User: I have two sequences to compare.
Target, the flavodoxin-like domain of bovine inducible nitric oxide synthase: ATILFATETGRSETLAQDLGALFSCAFNPKVLCMDQYQLSHLEEEQLLLVVTSTFGNGDSPGNGEKLKKSLLMLKELTNTFRYAVFGLGSSMYPQFCAFAHDIDQKLSQLGASQLAPTGEGDELSGQEEAFRSWAVQTF
Starting binder, an 88-residue helical minibinder: MYKRVEKMVKKVHPNIDDKARKILIKVVYKIVKKYYKNYKKGMHEKMAKEVRRAYKKNYKYFKKYLTIDMILNQAIYLAQEEHKILNS

Computed backbone of the complex, before any changes:
Amino acid sequence: ATILFATETGRSETLAQDLGALFSCAFNPKVLCMDQYQLSHLEEEQLLLVVTSTFGNGDSPGNGEKLKKSLLMLKELTNTFRYAVFGLGSSMYPQFCAFAHDIDQKLSQLGASQLAPTGEGDELSGQEEAFRSWAVQTF
Amino acid sequence: MYKRVEKMVKKVHPNIDDKARKILIKVVYKIVKKYYKNYKKGMHEKMAKEVRRAYKKNYKYFKKYLTIDMILNQAIYLAQEEHKILNS
């Protein structure tokens, strides 16, 4: 099991670590920044969890750009691993949690099995509660 | 530019006190002015460092209302929008 995060400020990393602690009771998850992940590992993946921020007009954090580019260019995937994505952002901006949704949409298009709808943690209201609810639904 | 920054801060954070709001406007404006002309995604890490410093300096006023993410998101969005205006 792999938990990926991308962040500018550390908040997504903190939530990814909390998610790892939750899942460790039943799995052996590895928490990684997106820029440390080898995309070829998707063909051996069993469970992929993603916690990431969106900034501005739908931009990924800087440490998520490499994975964003390579994942969106990926044409095929034969492994049907399970996955779930949680996004952090602000509902006051037009592209709320866009990076998380982009990842979710692409993984679904490639044939991976979604465990829960894309989670949305609004920094303006209830972000921590949304994360907990999504994590429970995903576990 | 200043008026657009002020308007957006008031829209996004209507319930913060006057002191925090005035400081936030100044912080956001300073960062947007620094980065908007040549705005690129590669600048987000630098902007985040500046937001973190400003947050630490103003912790007493910001901690009740704001996170570093909130301020960074606003600064990035506004720098992008001001860049678009410059190039329109």
Where does the binder sit?

Model: On a patch made mostly of target loops: T7 to G10, F55 to D59, N63, S90, M92, Y93, E123 and L124, with R11, E65 and K68 from helices. It is a mix of aromatic, acidic and glycine-rich surface. The binder covers it with helices 1, 3 and 4. All structures and binding outcomes here are computed predictions; none has been measured.

User: Start with Q80N, near the end of helix 4. True or false: it would cost the binder some of its binding to the target.

Model: False; predicted binding is retained, about level with the parent sequence, which stays as it is. Q80 lies against the target's G56 and hydrogen-bonds to the backbone of N57 and to D59. The shorter N80 only grazes N57. The contacts don't explain why so little is lost.

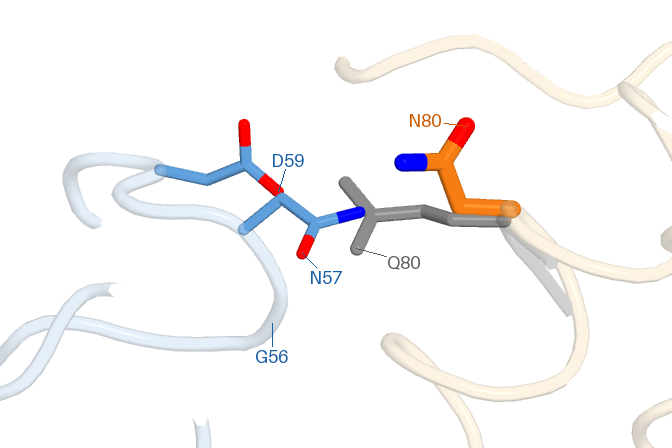
Q80N beside the target's G56, N57 and D59, with the old side chain gray, the new one orange and the target's residues blue. These views use one predicted model apiece and draw its polar contacts as dashes; the description keeps to bonds found in a majority of the models.

User: Next, a double variant: M8E on helix 1 with N73S on helix 4. Is binding to the target diminished?

Model: No, it is predicted to be enhanced, and both changes join the parent sequence. M8 rests on the target's Y93; E8 hydrogen-bonds to it instead. N73 touches F55 and Y93 and bonds to the backbone of G56; S73 keeps both aromatic contacts but bonds to E123. The polar replacements probably suit the polar groups here, though the pair can't be split to credit either.

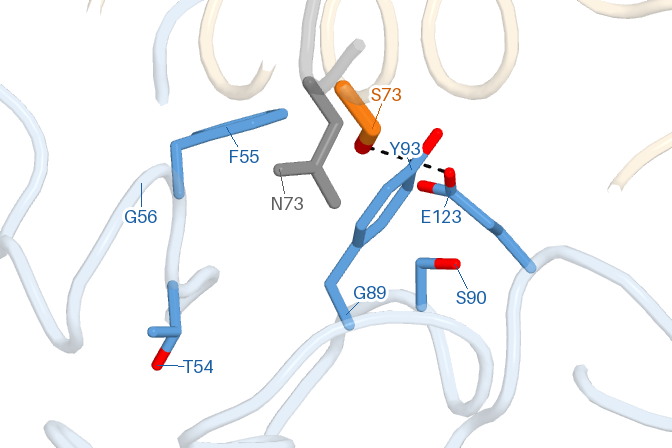
N73S beside the target's F55, G56, Y93 and E123.

User: Now M70V and S73M together, both on helix 4. Do they make the binder–target association less stable?

Model: Yes, much less stable by prediction, so neither is kept. In the parent sequence, M70 lies against the target's E123 and L124, while S73 touches F55 and Y93 and bonds to E123. The model finds no reliable placement for the variant, so its new contacts can't be read. M73 cannot hydrogen-bond to E123 as serine does, which may contribute, but the changes came together.

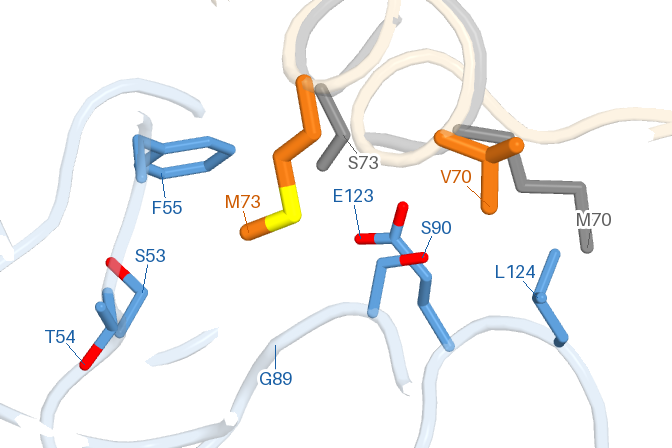
M70V and S73M, laid onto the earlier design's pose, near the target's F55, E123 and L124.

User: Take E8Q with S73N. True or false: this pair would cost the binder some of its binding.

Model: True; binding is predicted to weaken, and the parent sequence stands. The binder's Q8 hardly reaches the target's Y93, where E8 had a hydrogen bond. N73 still touches F55 and Y93, but swaps the bond to E123 for one to the backbone of G56. Either loss could matter, and this variant can't separate them.

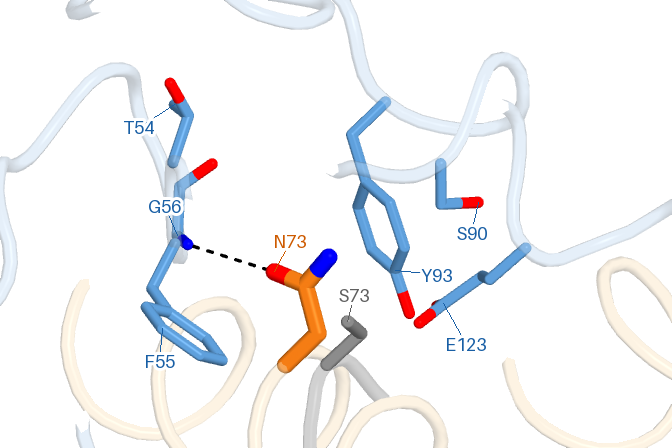
S73N, from the variant that also carries E8Q, beside the target's F55, G56, Y93 and E123.

User: Then try S73N alone. Is binding to the target diminished in that variant?

Model: Yes, diminished by prediction, so S73 stays. This shows that asparagine is unfavorable here even without the change at position 8. Yet N73 keeps its contacts with F55 and Y93, bonds to E123 and adds a bond to the backbone of G56. The one recorded loss is nearby, between M70 and the target's L124. The contacts don't really account for the drop.

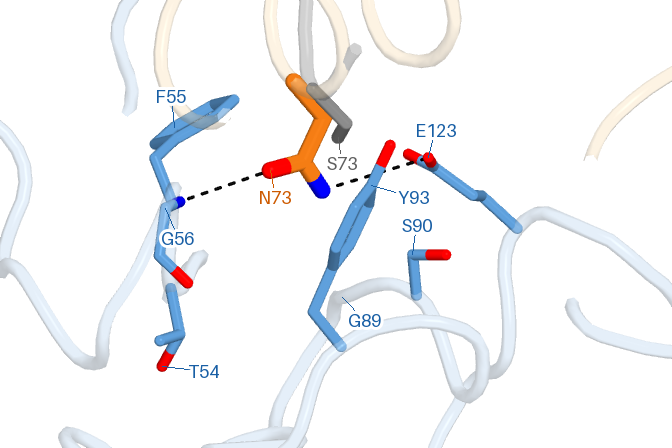
S73N as a single change, beside the target's F55, G56, Y93 and E123.

User: And S73Y, a much larger side chain at the same place? Does it make the association less stable?

Model: Yes, the association is predicted to be less stable, and the change is dropped. S73 sits between contacts with F55, Y93 and E123. With tyrosine, the model gives no dependable pose, so no new contacts can be trusted. A likely reason is size: the ring may not fit where serine does.

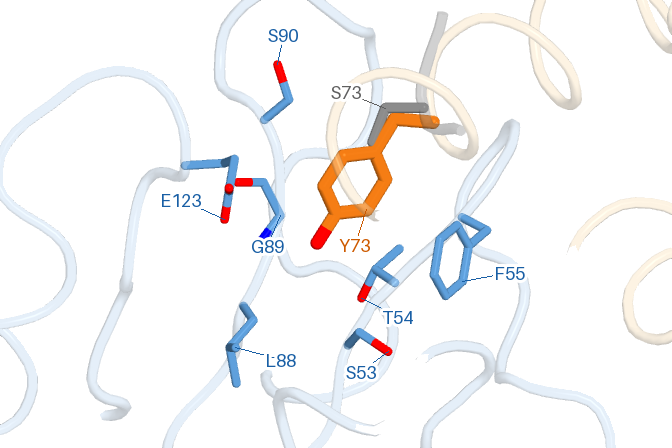
S73Y near the target's F55, S90 and E123.

User: Back to the end of helix 4 for Q80T. True or false: it would cost some binding.

Model: True; some binding is lost in the prediction, and Q80 remains. Q80 lies against the target's G56 in this parent sequence, while T80 only brushes N57. Asparagine also made little contact but held its rank. Unlike threonine, it keeps glutamine's amide group, which may be why, though the contacts don't settle it.

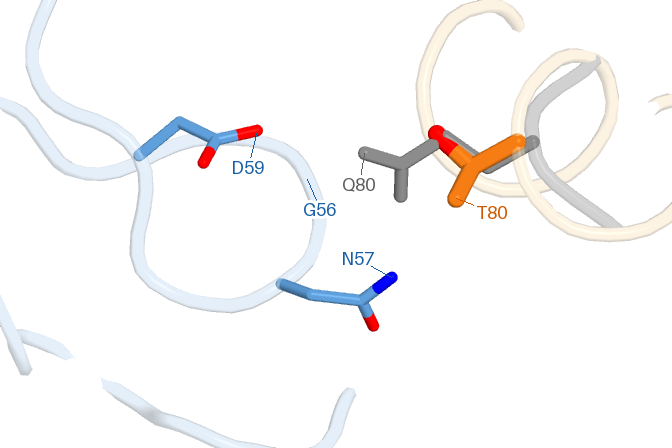
Q80T beside the target's G56, N57 and D59.

User: On helix 3, consider E45R, which reverses a charge. Is binding to the target diminished?

Model: No, it is predicted to be enhanced, and R45 joins the parent sequence. The binder's E45 sits near the target's E8 with hardly any contact. R45 forms a salt bridge with that E8 and a hydrogen bond to the backbone of T7. Opposite charges now meet where two acids were close, the likely source of the gain.

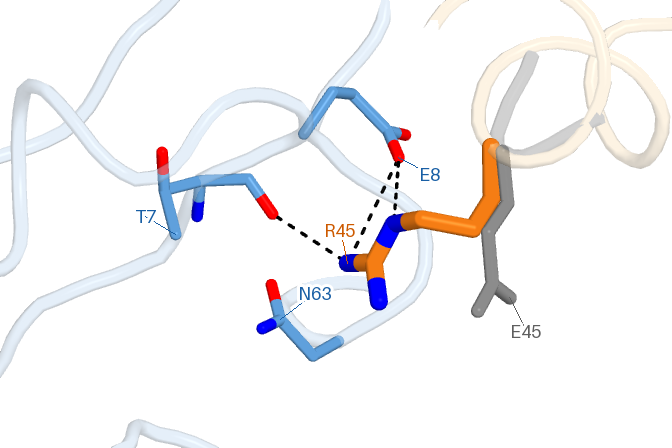
E45R beside the target's T7, E8 and N63.

User: Does E8K, a charge reversal on the binder's helix 1, make the association less stable?

Model: Yes, less stable by prediction, so the binder keeps E8. Glutamate hydrogen-bonds to the target's Y93; K8 lies against that ring without the bond. Losing that polar contact probably outweighs the packing gained.

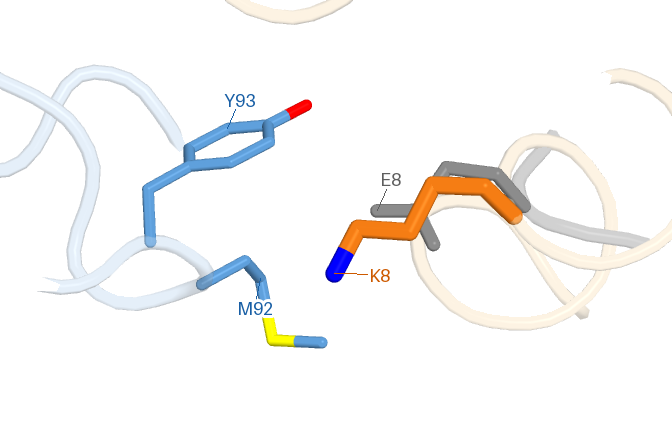
E8K beside the target's M92 and Y93.

User: A small trim on helix 3: A48G. True or false: it would cost the binder some of its binding.

Model: True; binding is predicted to fall, and A48 stays. Its methyl group rests against the target's E8, whereas G48 has no side chain and makes no lasting contact. The lost contact may explain the drop, and glycine also tends to loosen a helix.

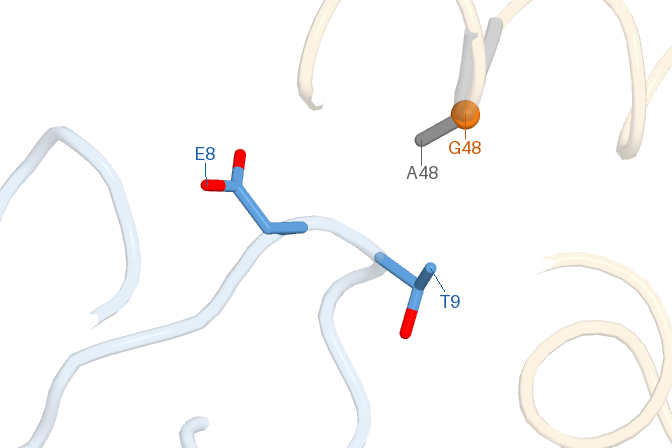
A48G beside the target's E8 and T9.

User: What about D69S on helix 4? D69 bonds to the target's T9 but also sits near the acidic E123. Is binding diminished?

Model: Yes, and by a large margin in the prediction; D69 is retained. It both touches and hydrogen-bonds to T9. The model can't place the serine variant reliably, so its contacts are unknown. Serine is shorter and uncharged, and may not replace the aspartate's hold on T9. Removing the like charge near E123 evidently doesn't compensate.

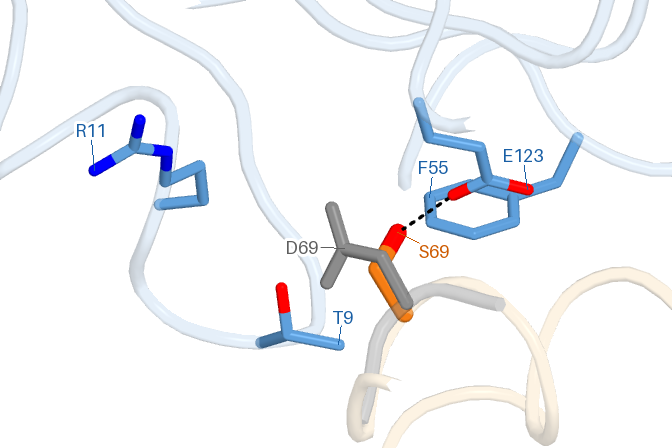
D69S near the target's T9, R11 and E123.

User: Now Y77M, also on helix 4. Does it make the association less stable?

Model: No, predicted stability is about the same, and the parent sequence keeps Y77. Y77 lies against the target's Y93; M77 does too, and also touches G56. Elsewhere, S73 loses its contact with Y93, and Q80 its hydrogen bonds to N57 and D59. Methionine is probably long and greasy enough to cover the ring.

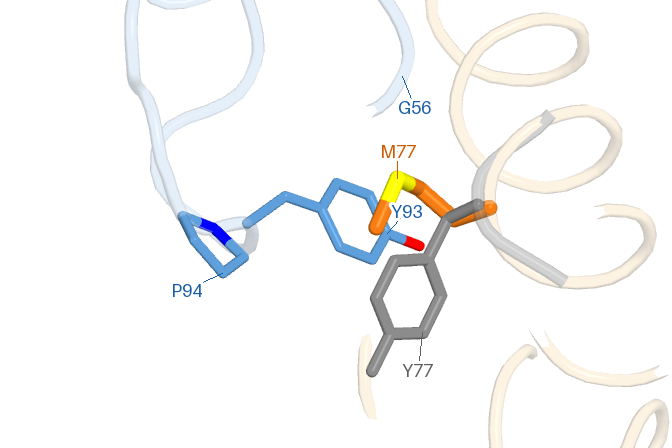
Y77M beside the target's G56, Y93 and P94.

User: Pair K41Y on helix 3 with Y77V on helix 4. True or false: the pair would cost some binding.

Model: True; a large loss is predicted, and neither change is kept. K41 touches the target's D59 and forms a salt bridge with E65, despite K68 nearby. Y77 covers Y93. No trustworthy pose emerges for the variant. Tyrosine can't supply lysine's positive charge, a plausible part of the problem, but the shares of the two changes are unknown.

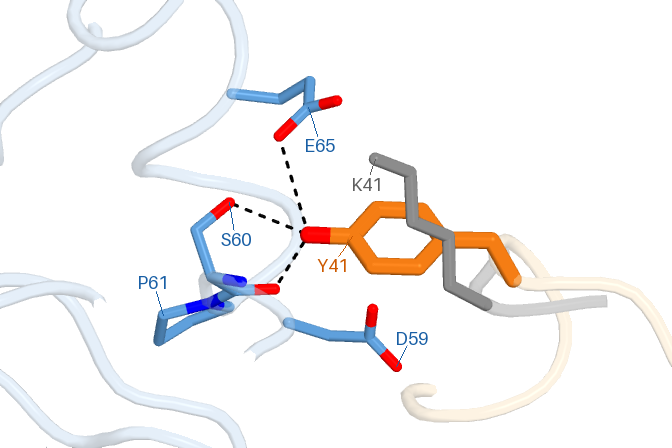
K41Y, from the variant that also carries Y77V, near the target's D59 and E65.

User: Next, R52L on helix 3 with S73A on helix 4. Is binding to the target diminished?

Model: Yes, greatly diminished in the prediction, so R52 and S73 stay. R52 hydrogen-bonds to the backbone of the target's T9; L52 makes no steady contact. A73 still touches F55 and Y93 but loses the bond to E123. The binder's E8 also loses its bond to Y93. Both new side chains lack the polar groups that made those bonds, which probably hurts, in unknown proportion.

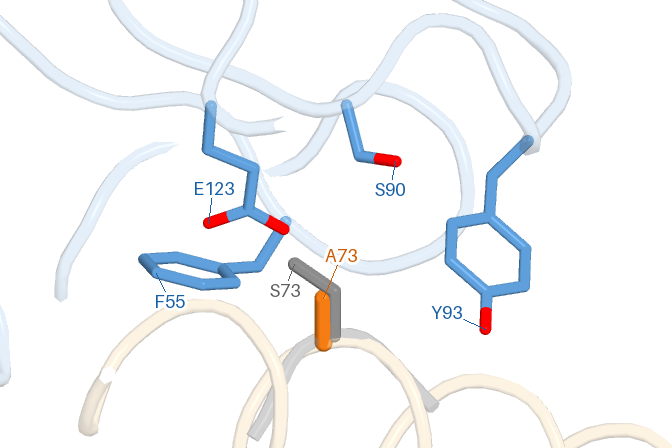
S73A, from the variant that also carries R52L, beside the target's F55, Y93 and E123.

User: Try R52H, with I76V on helix 4. Does this pair make the association less stable?

Model: Yes, far less stable by prediction, and the parent sequence is unchanged. H52 only skims T9, without arginine's bond to its backbone. I76 lies against the target's F55, while the smaller V76 barely meets G56. Shorter reach at both positions may contribute, but the pair can't be untangled.

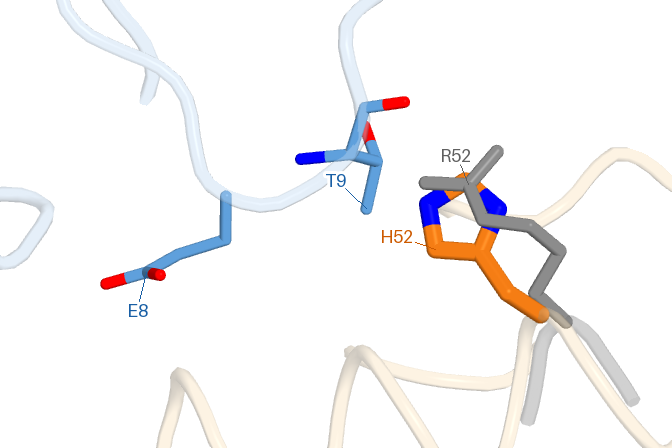
R52H, from the variant that also carries I76V, beside the target's E8 and T9.

User: Last, Q74M on helix 4. True or false: it would cost the binder some of its binding.

Model: False; binding is predicted to improve, and M74 joins the parent sequence. Oddly, position 74 hardly touches the target's Y93 before or after. Around it, the binder's E8 now packs against Y93, H44 meets F55 and R45 lies closer along the target's E8, while Q80 loses its bonds to N57 and D59. The direct contacts don't explain the gain.

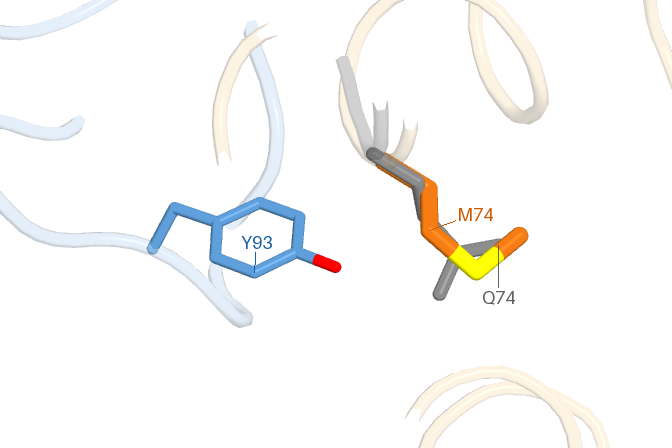
Q74M beside the target's Y93.

User: Which design is best overall, then?

Model: The one carrying M8E, N73S, E45R and Q74M, predicted to bind far better than the starting binder.
Final binder: MYKRVEKEVKKVHPNIDDKARKILIKVVYKIVKKYYKNYKKGMHRKMAKEVRRAYKKNYKYFKKYLTIDMILSMAIYLAQEEHKILNS

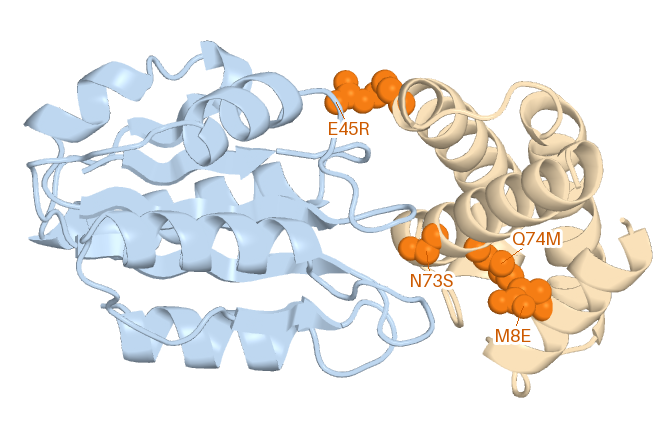
The whole final complex, with the target pale blue, the binder pale orange and the side chains that differ from the start shown as orange spheres.

User: What does this target want from a binder?

Model: The predictions favor matching each part of the patch with its own chemistry.

Around the target's T7, E8 and T9, they favor a positive, long side chain at position 45, arginine at 52 and aspartate at 69. A48 is better kept than cut to glycine. The case for R52 is less certain, because both of its replacements came with a second change.

Near Y93 and E123, position 8 favors glutamate over lysine; glutamine was tried only alongside S73N. Position 73 favors serine: asparagine and tyrosine each do worse alone, while methionine and alanine fail in pairs. A small side chain that can hydrogen-bond seems to suit it.

Over F55 and Y93, keep greasy cover from L72, I76 and Y77. Methionine is tolerated at 77; valine at 76 or 77 appears only in losing pairs. M74 helps for reasons the contacts don't show.

At the D59 and E65 edge, K41 offers a fitting positive charge, though its only replacement was also paired. At 80, glutamine or asparagine is preferred to threonine.

Things to avoid are acids facing the target's E8, bulk at 73, and giving up polar contacts with T9. D69 is a reminder that a nearby like charge doesn't make a residue expendable.